# A nanobody against ribonuclease P protein

The target is the ribonuclease P protein component from Microbulbifer: MNTGQDRPDQSFGKTRRLLTADAFNAVFSEPQIKSAHPQAVLLARPSNQPCSRMGLVVAKKKIRLACDRNRFKRIAREAFRCHFAVHLPVDVVVIARPGAGEMDTAALHKMFGKLWRKLQKRVEQHLREAGAS

Starting nanobody, numbered sequentially: EVQLQASGGGLVQAGGSLRLSCAASGSIDSILARAWYRQSPGKERELVAKSIDDLTFYADSVKGRFTISNDAAKNTVDLQMNSLKPEDTAVYYCNAMKIIILGDDDILNFVWGQGTQVTVSS

This is the structural model for those sequences.
């Protein structure tokens, strides 16, 4: 049951997801901003969209058990929804790296908290520098 | 450091098939994505296919005809090209995107292999 609270929109809907192969490929072709950890990499690119969006690449070869892949995805999305600014016009792809499946829930929350906050700082700096022209 | 070696090009008649292969060596664990690009005379280089782990992408002009795949045993990324057309004539280049994690100074680079000529005759 979702509780209705008067807070900034933290929902994760279609407008917050990369939905097409072309959207993913755009990020991989020109990843202008990044935030990295040995177990996960975030790549980002400015977009023409009004809100920030994310996509996930969580391969079976990187995280073998489906439950661990689902847990990784859930925590990555939760941290994005809760900690990354909605109004930034940027597309982000989260890529799981070897070892991510062995991280417990607390470690994943800590890692993604750092990754998303660092990415937001770097995106904001990048957009300011691009706007200074 | 990552080195890429492309092979498998050649001359083939329209409707035929070729398989390109790109072997990677060096610090291959740093590779996030591998791709094939092509460049025809007088045109800009264009993406043909890209592979990021289980995710694949294809240019509209090759969808259904070309297949990108990884061969873990050979450490190659291959491009199977079927139903070839004269318009597919180009120099084909393989590419890898790599990351080196240094904490606050992570490095993201693209590495290119040498081109291999594909010629499709009528």
């Amino acid at each position: 049951m979702n509780t209705g609270q008067d807070r900034p929109d933290q929902s994760f809907g279609k407008t917050r997801r990369l939905l097409t192969a072309d959207a993913f490929n755009a990020v991989f072709s020109e990843p202008q901003i990044k935030s990295a950890h040995p177990q996960a990499v975030l790549l980002a690119r400015p977009s023409n969209q009004p809100c920030s969006r994310m996509g996930l690449v969580v391969a079976k070869k990187k995280i073998r058990l489906a439950c661990d892949r689902n847990r990784f995805k859930r925590i990555a999305r939760e941290a994005f929804r809760c900690h990354f600014a909605v109004h930034l016009p940027v597309d982000v792809v989260v890529i799981a790296r070897p070892g991510a499946g062995e991280m417990d829930t607390a470690a994943l929350h800590k890692m993604f908290g750092k990754l998303w906050r660092k990415l937001q700082k770097r995106v904001e700096q990048h957009l300011r520098e691009a706007g200074a022209s | 450091e990552v080195q890429l070696q492309a092979s498998g090009g050649g001359l083939v008649q329209a409707g035929g098939s070729l398989r390109l292969s790109c072997a990677a060596s060096g610090s291959i664990d740093s590779i996030l994505a591998r791709a094939w690009y092509r460049q025809s005379p007088g045109k800009e280089r264009e993406l043909v296919a890209k592979s990021i782990d289980d995710l694949t992408f294809y240019a509209d002009s090759v969808k259904g005809r070309f297949t990108i795949s990884n061969d873990a045993a050979k450490n190659t990324v291959d491009l199977q090209m079927n139903s070839l057309k004269p318009e597919d004539t180009a120099v084909y280049y393989c590419n890898a995107m790599k990351i080196i994690i240094l904490g606050d100074d992570d490095i993201l680079n693209f590495v290119w292999g040498q081109g291999t000529q594909v010629t499709v005759s009528s």

All structures and all gains, losses and ties here are computed, not measured.

## Trial 1: I99T+D104P

How do these CDR3 changes compare with the starting design, our first reference?

Prediction: They are very harmful, leaving no reliable bound pose. In the reference, I99 touches target V41 and D104 makes a backbone hydrogen bond to target R122. Threonine offers less hydrophobic surface and proline restricts the backbone, so either could be responsible.

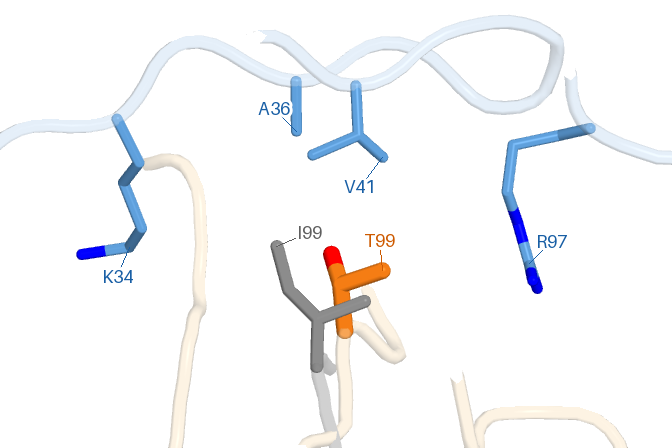
I99T near target V41 and R97, with the old side chain gray, the new one orange and target residues blue. In every panel, a dashed line is a polar contact in that particular model; the text follows the consensus of the predictions, so the two can differ.

## Trial 2: I52W+I107G

What follows from enlarging a CDR2 side chain and removing one in CDR3?

Prediction: Modelled binding is much weaker. W52 extends beyond target F28 to L43 and I95, while position 107 remains marginal. Binder D29 and K50 lose their hydrogen bonds, suggesting that the bulky ring displaces the nanobody, though glycine may also loosen CDR3.

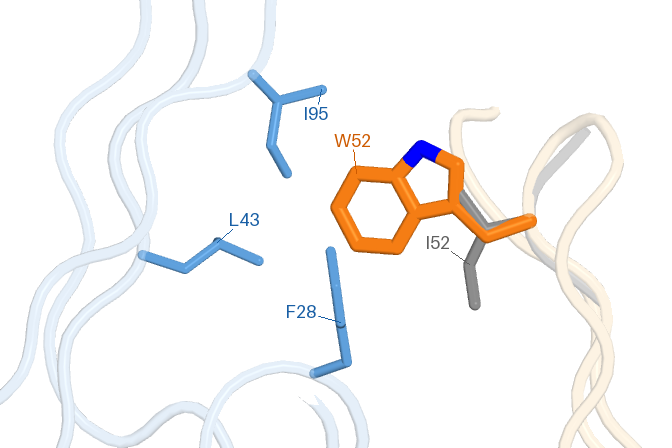
I52W near target F28, L43 and I95, with the old binder overlaid on the new pose.

## Trial 3: D53N+G103I

What if CDR2 loses a charge and CDR3 a glycine?

Prediction: Computed affinity falls. N53 replaces a salt bridge to target K62 with a hydrogen bond. Position 103 makes no lasting contact either way, but neighboring D104 loses its bond to target R122, perhaps through a change in loop shape.

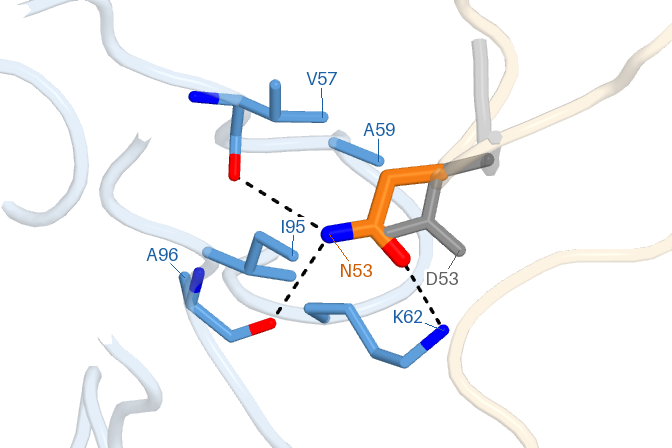
D53N near target V57, A59 and K62.

## Trial 4: L102Y+D106E

How does CDR3 respond to an aromatic ring and a longer acid?

Prediction: The pair comes out ahead and becomes the reference. E106 gives up aspartate's hydrogen bonds to target K34 and A36, but lies along the K34–A36 strand and forms a salt bridge with target R122. Extra reach plausibly helps, although Y102, which like leucine has no stable contact, could contribute indirectly.

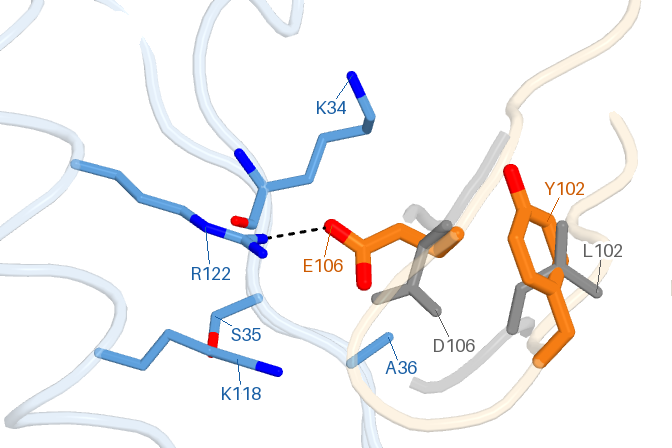
D106E and L102Y, with target K34, S35, A36 and R122.

## Trial 5: D53S+I99F

Does a smaller CDR2 residue combine well with a larger one in CDR3?

Prediction: This is expected to hurt badly. S53 loses the salt bridge to target K62 and only grazes V57–A59. F99 adds target A36 to its V41 contact, while binder D104 loses a backbone hydrogen bond to target K118. The ring may crowd CDR3, but its effect is not isolated.

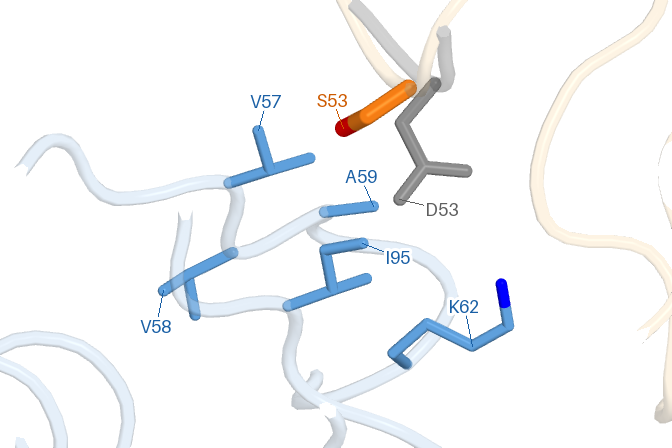
D53S near target V57, A59 and K62.

## Trial 6: D54E+E106M

What happens with a longer acid in CDR2 and methionine in CDR3?

Prediction: Modelled binding is weaker. E54 gains a hydrogen bond to the backbone of target K60. M106 reaches target V41 and L43 but gives up S35 and the R122 salt bridge. Binder D105 now pairs with that arginine, yet the new contacts apparently fail to compensate.

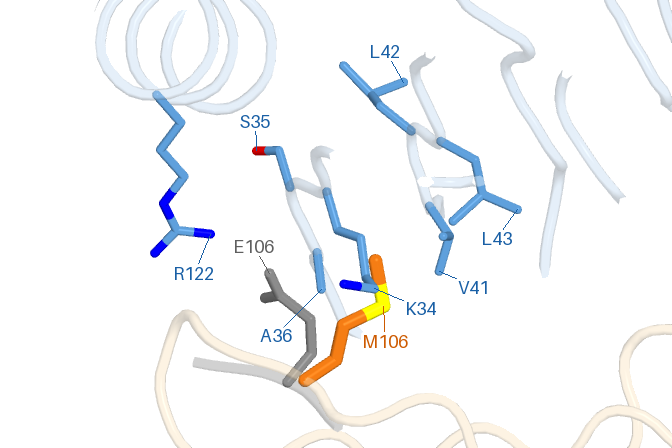
E106M near target K34, V41, L43 and R122.

## Trial 7: I52L+D104N

Do close chemical substitutes in CDR2 and CDR3 matter?

Prediction: They are harmless but bring no gain, so the reference stays. L52 retains target F28 and V57 and adds I95. N104 loses a salt bridge to target K114 but keeps the backbone hydrogen bond to K118, suggesting its charge is dispensable.

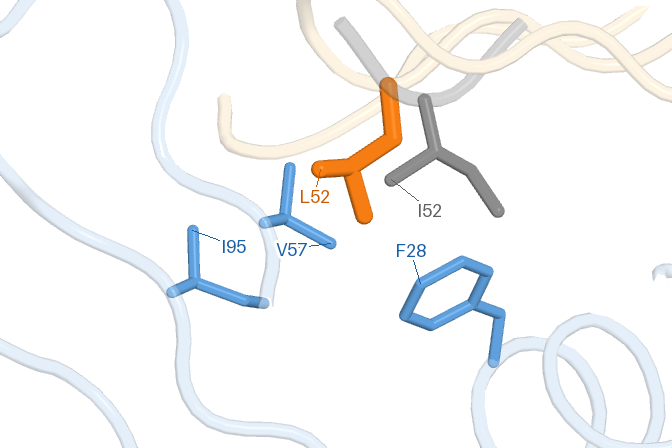
I52L near target F28, V57 and I95.

## Trial 8: I28T+E106D

What about threonine in CDR1 with aspartate restored in CDR3?

Prediction: The design falls behind. Binder position 28 has no lasting contact before or after. D106 forms salt bridges with target K34, K118 and R122 but leaves S35, and binder K50 loses its hydrogen bonds to target N25 and S29. The shorter acid may pull the nanobody out of position.

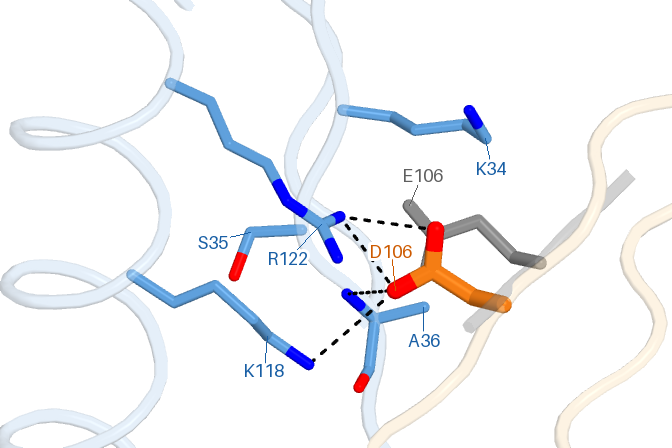
E106D near target K34, K118 and R122.

## Trial 9: T56S+M97I

How do a trimmed CDR2 residue and a branched CDR3 residue fare?

Prediction: Computed affinity holds level, and neither change is kept. Binder position 56 still just brushes target A21, and I97 meets target F28 as methionine did. Either nonpolar side chain seems to suit that ring.

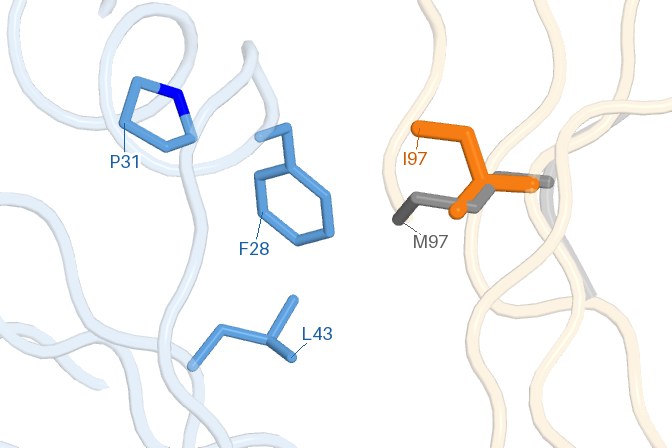
M97I near target F28, P31 and L43.

## Trial 10: K50Y+E106T

What if charged residues in CDR2 and CDR3 both become neutral?

Prediction: The pair is very harmful, and no dependable complex emerges. The reference uses K50 to hydrogen-bond with target N25 and S29, and E106 to pair with target R122. Tyrosine may fit poorly, and threonine lacks glutamate's reach and charge.

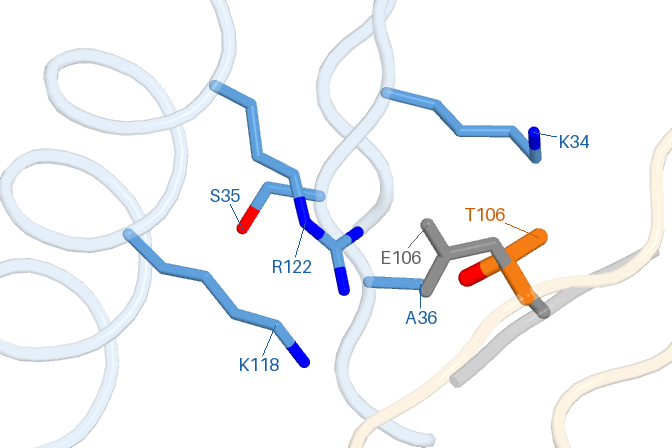
E106T near target K34, S35 and R122.

## Trial 11: T56V+E106Y

What do valine in CDR2 and tyrosine in CDR3 do?

Prediction: Modelled affinity drops sharply. V56 loses a faint contact with target A21. Y106 reaches target V41 and L43 and hydrogen-bonds to the L42 backbone, but abandons S35 and R122. As with methionine, hydrophobic contact seems a poor substitute for glutamate's interactions.

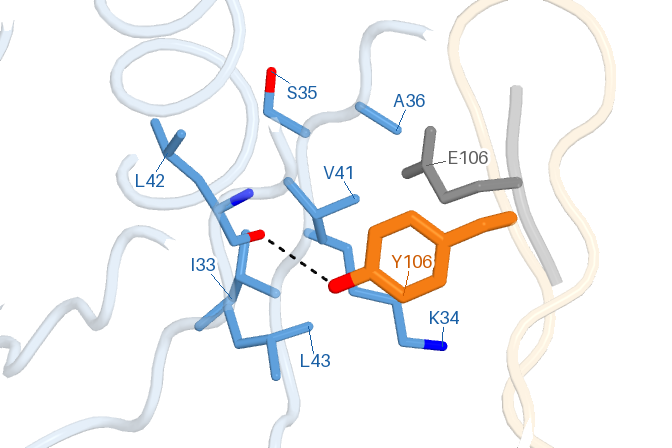
E106Y near target V41, L42 and L43.

## Trial 12: L32I+F57L

How do these hydrophobic swaps in CDR1 and CDR2 compare?

Prediction: They are about neutral, leaving the reference in place. Binder position 32 shifts from target I95 to R97. Binder L57 keeps target N25 and exchanges D22 for A21, so this helix does not appear to require an aromatic partner.

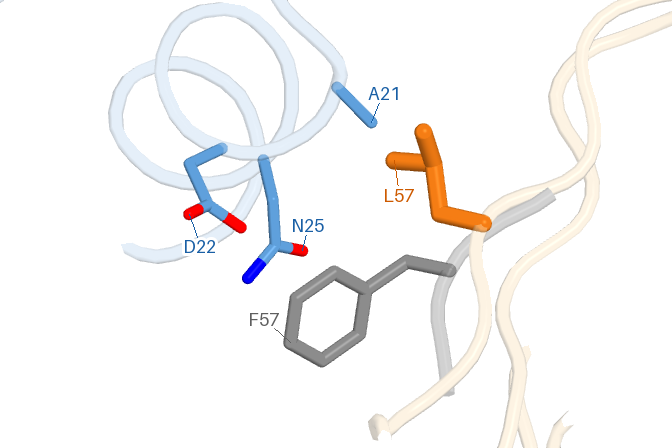
F57L near target A21, D22 and N25.

## Trial 13: D29S+L32Y

What happens when CDR1 loses an acid and gains a ring?

Prediction: The design falls far behind, with no trustworthy pose. In the reference, D29 makes a backbone hydrogen bond to target R97 and L32 rests against target I95. Tyrosine may be too large, or serine may alter the loop.

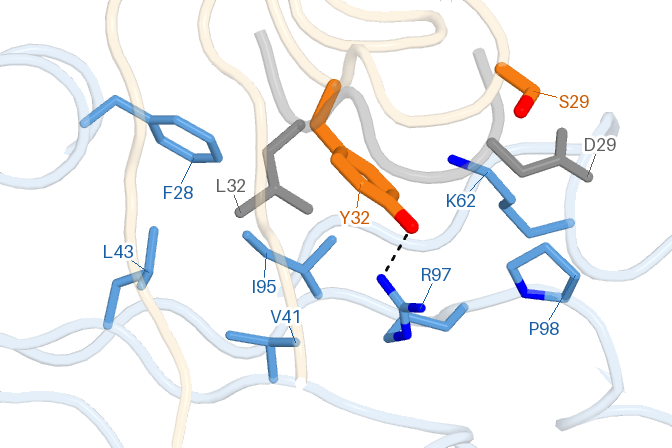
L32Y and D29S near target I95, R97 and P98.

## Trial 14: D53G+Y58S

What follows from shrinking two CDR2 residues?

Prediction: Modelled binding is stronger, making this the reference. G53 loses the salt bridge to target K62, and binder position 58 has no stable contact either way. However, I52 gains target F24, D54 hydrogen-bonds to the target K60 backbone, and framework N75 bonds to target K61. Glycine may let the loop settle in a way asparagine and serine do not, though Y58S could share the credit.

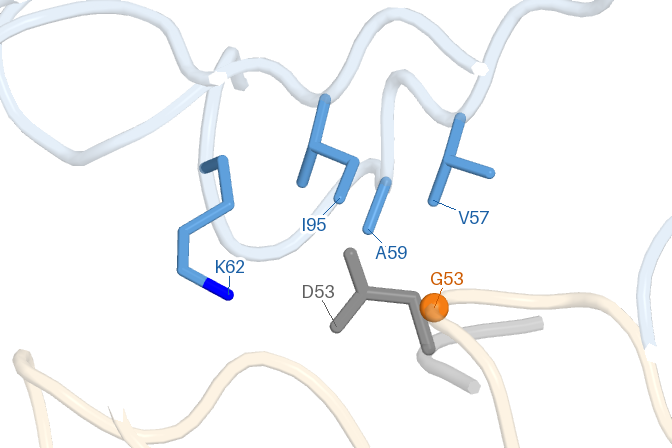
D53G near target V57, A59 and K62.

## Trial 15: I100L+E106D

How does aspartate fare now, alongside another CDR3 change?

Prediction: The pair is expected to hurt. Neither residue at binder position 100 holds a target contact. D106 keeps the salt bridge to target R122 and adds one to K34, but loses S35 and K118, again suggesting that glutamate's length matters.

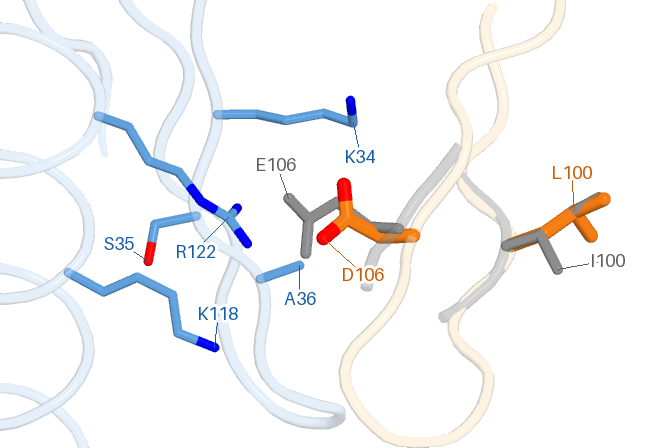
E106D and I100L, with target K34, S35, K118 and R122.

## The resulting design

The best design carries D53G+Y58S+L102Y+D106E and comes out far ahead of the start in the prediction, with a confidently modelled interface.

Its sequence: EVQLQASGGGLVQAGGSLRLSCAASGSIDSILARAWYRQSPGKERELVAKSIGDLTFSADSVKGRFTISNDAAKNTVDLQMNSLKPEDTAVYYCNAMKIIIYGDDEILNFVWGQGTQVTVSS

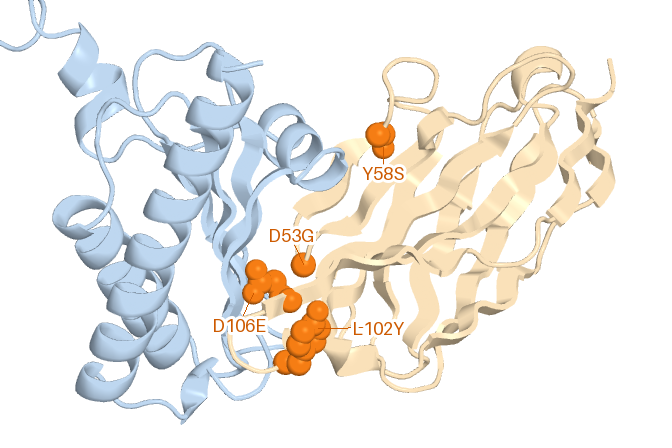
The final complex, with the target pale blue, the binder pale orange and side chains that differ from the start as orange spheres.

## What this target wants

Because changes came in pairs, individual preferences are inferences. The predictions favor glutamate at binder position 106, long enough to follow target K34–A36 and pair with K118 and R122. They also favor moderately sized hydrophobic residues: isoleucine or leucine at 52 and methionine or isoleucine at 97 against target F28, leucine or isoleucine at 32, phenylalanine or leucine at 57, and I99 against target V41. Binder L55, I101 and L108 supply further nonpolar contact.

Polar support comes from binder K50, which bonds to target N25 and S29, and from backbone hydrogen bonds involving binder D29, D54 and D104. Glycine at 53, with serine at 58, is favored despite the lost salt bridge.

The predictions discourage aromatic rings at binder positions 32, 50, 52 and 99, proline at 104, and shortening or neutralizing E106. Extra contacts at one position can coincide with a poorer fit overall.